One phenylalanine, on a strand near the target's C-terminus, lay against both the first and third helices of the starting design. The target was a papain-family (peptidase C1A) domain protein from Colocasia esculenta, and the design was a 67-residue, three-helix minibinder.

Target: MGIDTDTNYPYTDKQGTCKADRNQEVTIDRHAMVPPYNEKALRKQVAKQPVGSGLDASGHEFQLYTGGIHRAPCTTIRNHAVTIVGYDSEASEDYWIIKNTYGKKWGEEGYLKLPRNVAERDGKCGIAQWPLYPKKSQNPKSSQSILFTIEGKIYVL

Starting binder: MNYKKIKEEFIENLKGVQKQFDLSDEELKFLIEGSRSNFEQIKKSDDPEEIERIIVFMIKQVGMFLQ

Folding the sequences together gives this model.
Amino acid sequence: MGIDTDTNYPYTDKQGTCKADRNQEVTIDRHAMVPPYNEKALRKQVAKQPVGSGLDASGHEFQLYTGGIHRAPCTTIRNHAVTIVGYDSEASEDYWIIKNTYGKKWGEEGYLKLPRNVAERDGKCGIAQWPLYPKKSQNPKSSQSILFTIEGKIYVL
Amino acid sequence: MNYKKIKEEFIENLKGVQKQFDLSDEELKFLIEGSRSNFEQIKKSDDPEEIERIIVFMIKQVGMFLQ
Repeated sequence: MGIDTDTNYPYTDKQGTCKADRNQEVTIDRHAMVPPYNEKALRKQVAKQPVGSGLDASGHEFQLYTGGIHRAPCTTIRNHAVTIVGYDSEASEDYWIIKNTYGKKWGEEGYLKLPRNVAERDGKCGIAQWPLYPKKSQNPKSSQSILFTIEGKIYVL
Repeated sequence: MNYKKIKEEFIENLKGVQKQFDLSDEELKFLIEGSRSNFEQIKKSDDPEEIERIIVFMIKQVGMFLQ
């Protein structure tokens, strides 16, 4: 068992050895939403579990992102779904750790570092506008396909 | 373009999701509200490909809620 000390994500539970017993519950979540426009609340939820959100992925710099903290300009118009999986700070700069869907060759092995606690209430690229996480399932059908029909076209999740 | 029709059909499909996943009316309202800015994007757009991407995003956002 070892913990990498470089700039790693929160942690993995690999040791099966002694650990403070954290009986964190997700059963208190009647709503699968973090208060919008509130990066402090978002950080608290991300500490408990991954949180889904949207961001503006339309910019050229985002599409070609290779690593580091992504500070290039973006709007707050959400057009791309991502998962916030952690947060950290480097040299007094706060950032989110975000899993993208462009494969492991994009960014830092498929992950993005995005500025956190920015002046804009929407968060960088809109990341704090409408964050949400899965409602705790009470329905065995949660794995079923979801179909939308819009203007004669079928969309499958 | 077809902004009104897209919005009406998206909401109608959300009502189907509500029945499929036994969501409350409050949860349905939550999902509709999460798409409000996206309906505005569609209303302003002249680009069918942009509209398609926004529709896909709205549907994925519902999926993140339902996982």

That phenylalanine, Phe148, formed a hydrophobic surface with the target's Ile150, Tyr155 and Leu157. Elsewhere on the target, helix 2 ran past Trp130 and Arg78, while helix 3 reached Gly52 to Gly54 and Arg78 to Ala81. All structures and binding outcomes here were computed, and none was measured. Each mutant was compared with the parent sequence, meaning the best design up to that point.

## Mutant 1: E26S

With E26S introduced into the binder, predicted binding stayed about the same. Glu26, on helix 2, had only grazed the target's His31, and serine made no lasting contact, so this glutamate appeared dispensable. The parent sequence was kept.

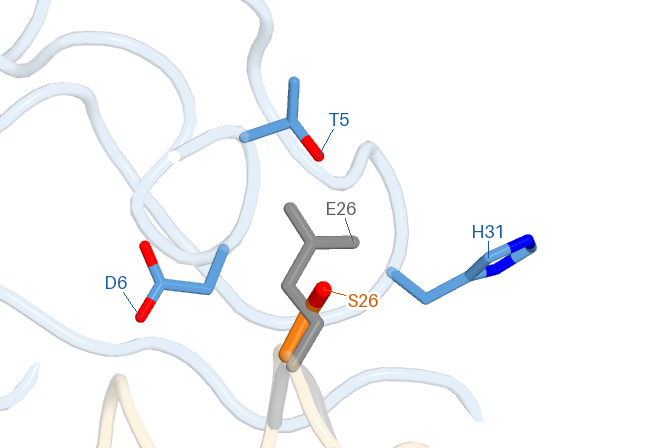
E26S near target Thr5, Asp6 and His31, with the old side chain gray, the new one orange and target residues blue. Each close-up shows one of several predicted models, with close polar atoms joined by dashes; the description keeps to bonds found in a majority of the models.

## Mutant 2: E26K+I55R

Against the target, the E26K+I55R form was predicted to perform worse than the parent sequence. It had no reliable pose, so its contacts could not be read. Ile55, on helix 3, had rested against the target's Ile150 and Tyr155, a greasy spot where a charge would plausibly be costly, though the charge reversal at binder position 26 may also have mattered. Both changes were dropped.

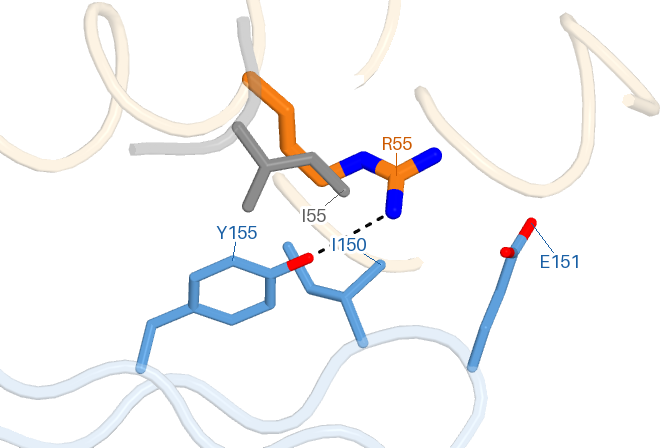
I55R beside target Ile150, Glu151 and Tyr155.

## Mutant 3: L14W

L14W gave a worse binder in the prediction and was discarded. Tryptophan on helix 1 touched the target's Phe148 just as leucine had, but the binder's Glu27 lost its salt bridge to target Lys135. The larger ring may have shifted how the helices sat.

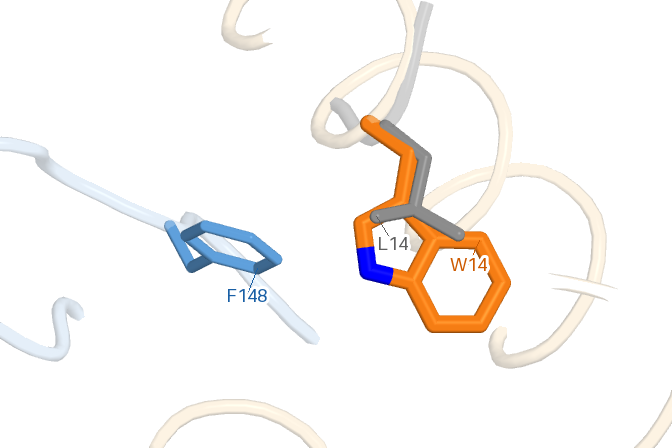
L14W beside target Phe148.

## Mutant 4: E9D+N13S

With E9D+N13S included, the binder was expected to outbind the parent sequence. Both shortened helix 1 side chains kept their hydrogen bonds to the target backbone, Asp9 to Glu151 and Ser13 to Thr149. Asp9 also picked up the target's Ile150, and the backbone of binder Asn2 bonded to Glu151. Shorter polar groups may have let the helix settle against the strand, although neither change was tested alone. This became the parent sequence.

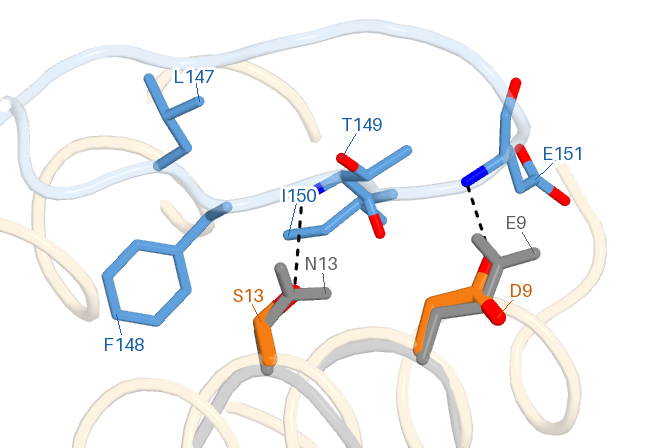
E9D+N13S along target Leu147 to Glu151.

## Mutant 5: D9E+I59L

Edited by D9E+I59L, the binder was predicted to hold the target less strongly. The restored Glu9 brought its negative charge close to the target's Glu151, and binder Ser13 lost its bond to the Thr149 backbone. On helix 3, Leu59 kept isoleucine's target partners, Phe148, Tyr155 and Leu157, but binder Val62 moved from Phe148 to Leu157. Either change could have been responsible, and neither was kept.

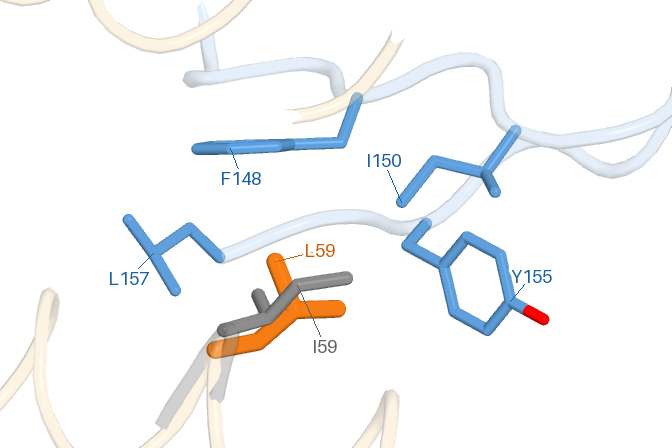
I59L among target Phe148, Ile150, Tyr155 and Leu157.

## Mutant 6: F30Y+E52K

Following F30Y+E52K, modelled binding was better than for the parent sequence. Tyr30, on helix 2, stayed against the target's Met33 and Trp130, and traded contact with Leu132 for a hydrogen bond to the Pro131 backbone. On helix 3, Lys52 gave up glutamate's salt bridge to target Lys153 and hydrogen bond to Tyr155. The new hydroxyl was a plausible source of the gain, but the changes were not separated. Both were carried forward.

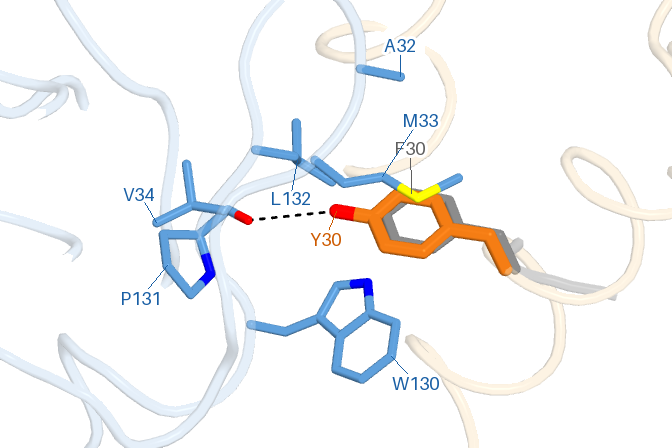
F30Y near target Met33, Trp130, Pro131 and Leu132.

## Mutant 7: N38E+F57I

Once N38E+F57I was introduced, predicted binding weakened sharply, and no dependable pose emerged. Asn38, on helix 2, had hydrogen-bonded to the backbone and side chain of the target's Arg78. Phe57, on helix 3, had covered target Gly54 and Arg78 to Ala81. The pair probably disturbed this patch from two sides, and it was rejected.

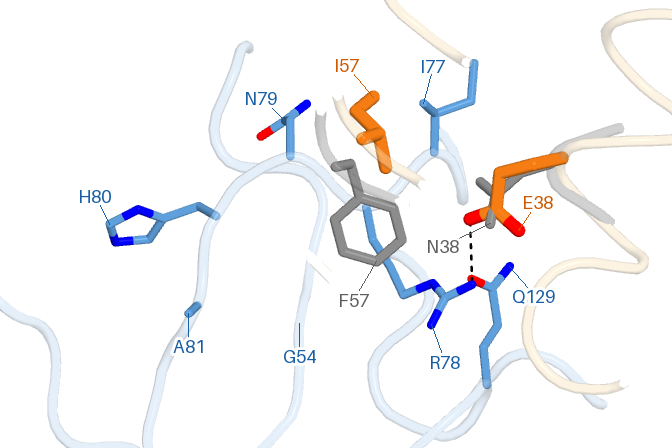
N38E+F57I around target Gly54, Arg78, His80 and Gln129.

## Mutant 8: D9H+E33Y

The D9H+E33Y form performed worse than the parent sequence in the model and was set aside. His9 kept the bond to the target's Glu151 backbone, and Tyr33, on helix 2, met target Trp130 as glutamate had. However, binder Asn2 lost its backbone bond to Glu151, and binder Lys52 came near the like charge of target Lys153. The blame could not be assigned to either ring.

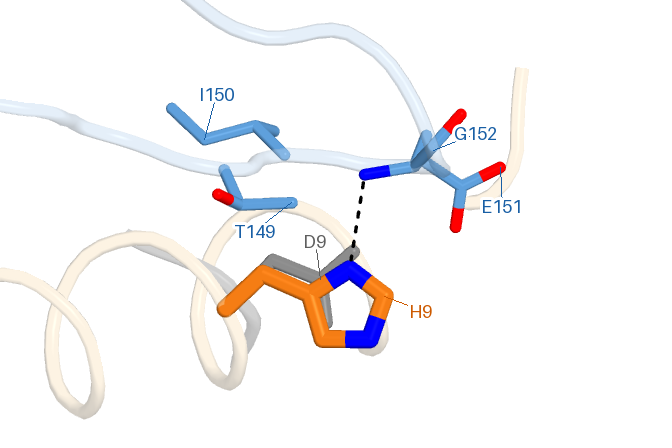
D9H beside target Thr149 to Gly152.

## Mutant 9: F57L

F57L made for a far worse predicted binder and was not kept. Leucine still touched the target's Arg78 to Ala81 but no longer reached Gly54. Binder Asn38 also lost its bond to the Arg78 backbone, and binder Glu33 left target Trp130. Glycine has no side chain, so this surface probably needed a broad, flat ring to cover it.

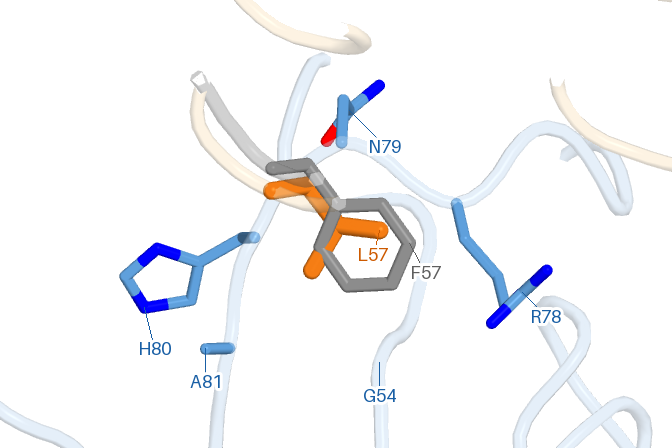
F57L over target Gly54 and Arg78 to Ala81.

## Mutant 10: I59L

Carrying I59L alone, the binder was expected to fall far short of the parent sequence. Leucine met the same target residues, Phe148, Tyr155 and Leu157, while binder Val56 lost Tyr155. So small a shift hardly explained the drop, which suggested that isoleucine's branching mattered to the fit. Ile59 stayed.

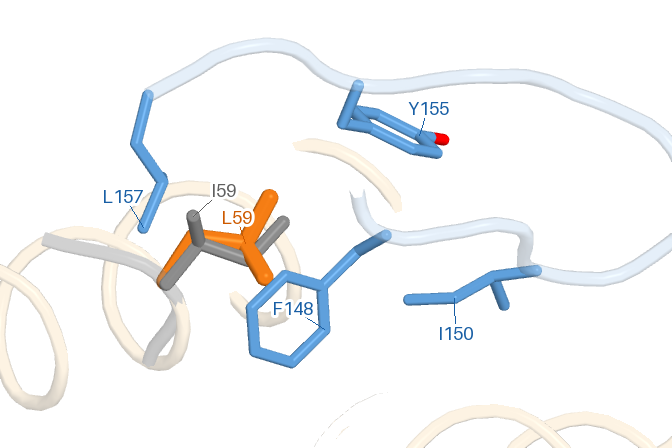
I59L against target Phe148, Ile150, Tyr155 and Leu157.

## Mutant 11: K60R

After K60R, the binder was computed to bind less strongly. Lys60, on helix 3, had only brushed the target's Ala81 and Leu157, whereas arginine settled against Ala81. The contacts offered no reason for the decline, and lysine was retained.

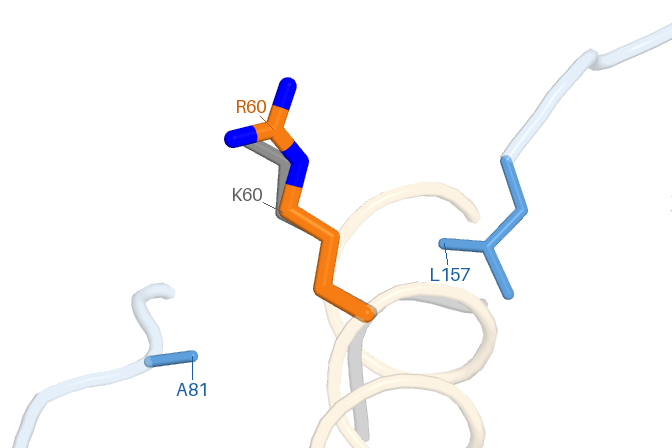
K60R near target Ala81 and Leu157.

## Mutant 12: S13N+I59L

Following S13N+I59L, predicted binding was far worse than for the parent sequence. Asn13 made the same contacts as serine, with the target's Phe148 and Thr149 backbone. Around Leu59, binder Val56 lost target Tyr155, and binder Val62 again moved from Phe148 to Leu157. Since I59L alone had caused a large drop, this said little about position 13. Neither change survived.

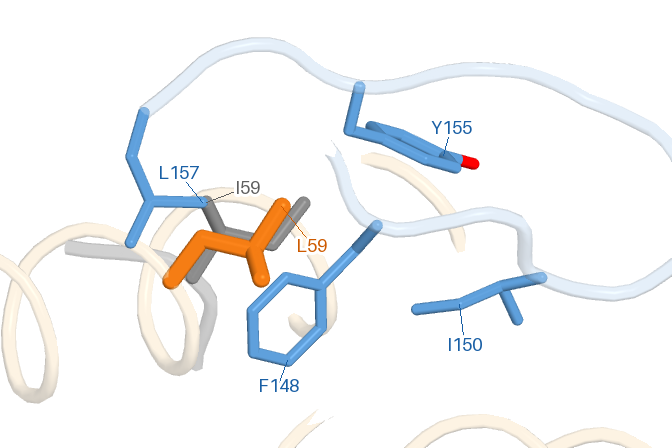
I59L with target Phe148, Ile150, Tyr155 and Leu157.

## Mutant 13: D9E+I59L

When D9E+I59L was introduced again, now alongside F30Y+E52K, modelled binding weakened greatly. Both positions kept their target partners, but further along helix 3, Met64 lost target Leu132 and Phe65 lost its packing against target Lys135. New hydrogen bonds from binder Tyr30 did not compensate. Leu59 was the likely cause, and the parent sequence stood.

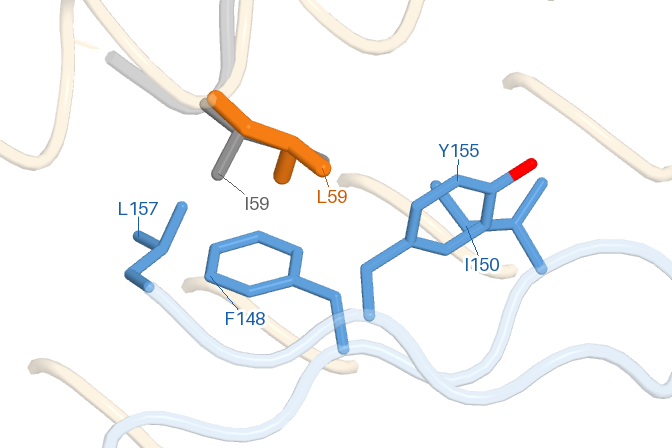
I59L facing target Phe148, Ile150, Tyr155 and Leu157.

## Mutant 14: K19E+Q67E

The K19E+Q67E form was predicted to perform on a par with the parent sequence. Position 19, on helix 1, had no lasting target contact in either form, and the binder's last residue merely loosened its contact with target Pro134. These peripheral positions seemed to tolerate negative charge, but the changes were not adopted.

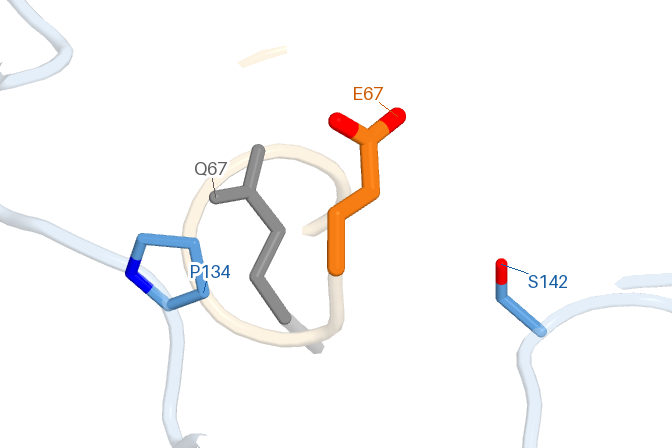
Q67E near target Pro134 and Ser142.

## Mutant 15: Q41N

Q41N yielded a better binder in the model and became the parent sequence. Asparagine, on helix 2, kept glutamine's contact with the target's Ile77, and Ile54 on helix 3 now reached that residue too. Shortening the amide side chain probably made room for the two isoleucines to meet.

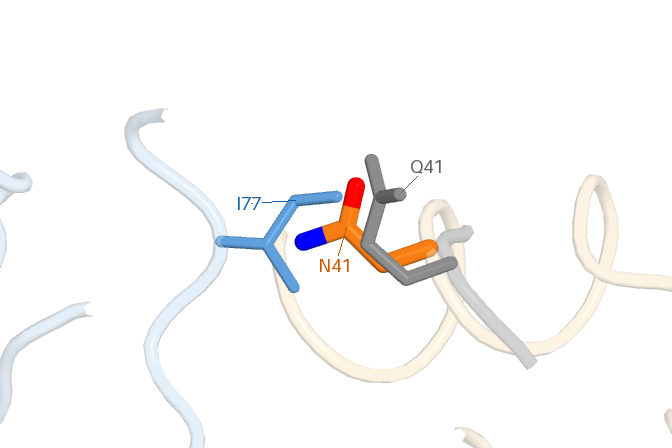
Q41N beside target Ile77.

## Mutant 16: K52Y+M64W

With K52Y+M64W included, the binder was expected to underperform the parent sequence badly. Binder Tyr52 gained contact with target Tyr155. Near the end of helix 3, Trp64 kept target Gly52 and gained Leu132, but lost methionine's contacts with Ser53 and Ala81. A rigid ring may have fitted poorly where a flexible chain had lain, though this change was not isolated. Both were discarded.

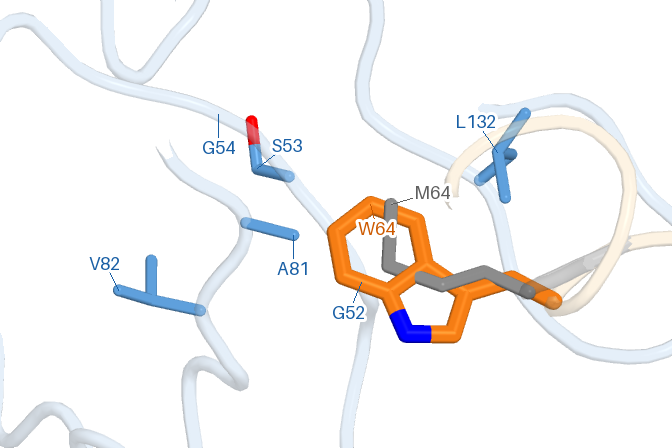
M64W near target Gly52, Ser53, Ala81 and Leu132.

## Mutant 17: F65I

Edited by F65I, the binder was predicted to bind much less strongly. Phe65 had lain against the target's His31 and Lys135, with a backbone-to-backbone hydrogen bond to the latter. Isoleucine touched only target Leu132, and binder Glu27 lost its salt bridge to Lys135. The ring had apparently held the end of helix 3 in place, and it was retained.

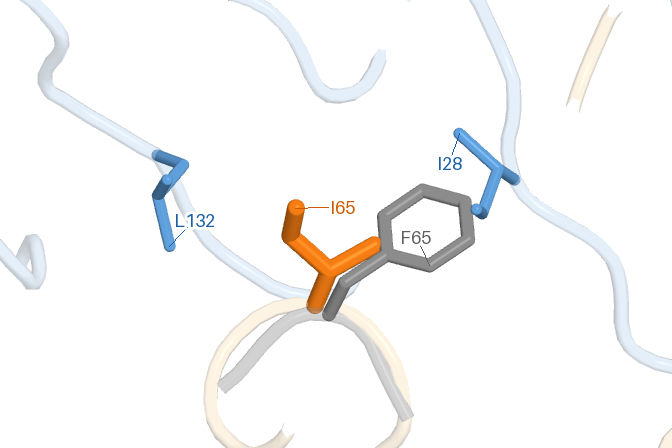
F65I near target Ile28 and Leu132, with the old binder laid onto the new pose.

## Mutant 18: V62F

Following V62F, computed binding was far worse than for the parent sequence. Both residues met the target's Phe148 from helix 3, and binder Tyr30 and Phe65 even gained contact with target Leu132. Crowding beside Phe148 was possible, but the contacts did not show it. Valine stayed.

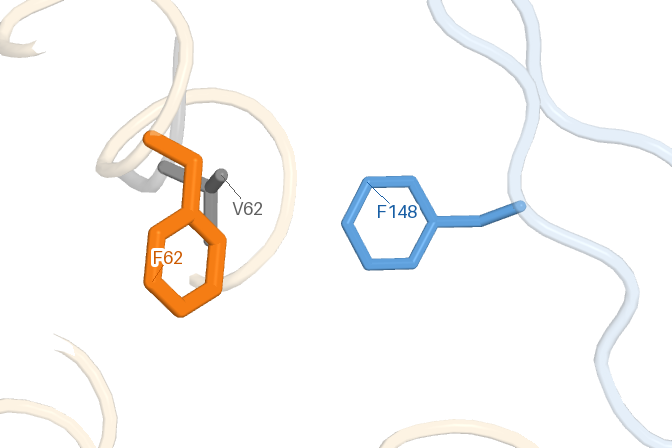
V62F beside target Phe148.

## Mutant 19: F57I+M64L

With F57I+M64L introduced, predicted binding fell steeply. Ile57 only skimmed the target's Ile77 and Arg78, and Leu64 made no lasting contact, so both let go of the surface around target Ala81. New contacts with target Gln129 and Trp130 did not make up for this. The result agreed with the other Phe57 replacements, and the changes were rejected.

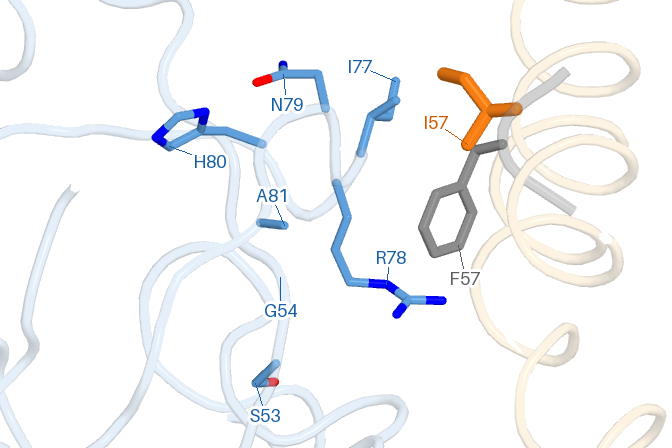
F57I near target Gly54, Ile77, Arg78 and Ala81.

## What the target wanted

The best design was mutant 15, which carried E9D+N13S+F30Y+Q41N+E52K. It had a confidently modelled interface and was predicted to bind far better than the starting design.

Final binder: MNYKKIKEDFIESLKGVQKQFDLSDEELKYLIEGSRSNFENIKKSDDPEEIKRIIVFMIKQVGMFLQ

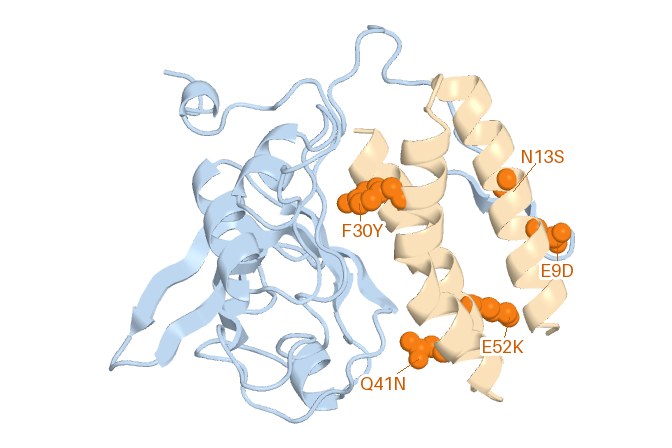
The final complex, with the target pale blue, the binder pale orange and side chains that differ from the start as orange spheres.

The predictions favored closely fitted hydrophobic residues over the target's Phe148, Ile150, Tyr155 and Leu157. Single changes supported the binder's Leu14, Ile59 and Val62 there, with Ile55 alongside. They also favored aromatic rings at binder positions 57, covering target Gly54 and Arg78 to Ala81, and 65, against target His31 and Lys135. Flexible Met64 appeared to suit the target's Gly52, Ser53 and Ala81, though it was only changed in pairs.

Around these, the predictions favored short polar side chains: Asp9 and Ser13 together along the target's backbone, and Asn41 beside target Ile77. Tyr30, against target Met33 and Trp130, was supported only jointly with Lys52, and its bond to target Pro131 did not persist in the final model. Binder positions 19, 26 and 67 seemed to contribute little.

The predictions argued against bulky rings at binder positions 14 and 62, aliphatic replacements for Phe57 or Phe65, leucine at 59, arginine at 60 and, less certainly, a charge at 55. Keeping the same neighbours, or gaining new ones, did not ensure better predicted binding, and the shape of each side chain seemed to count for more.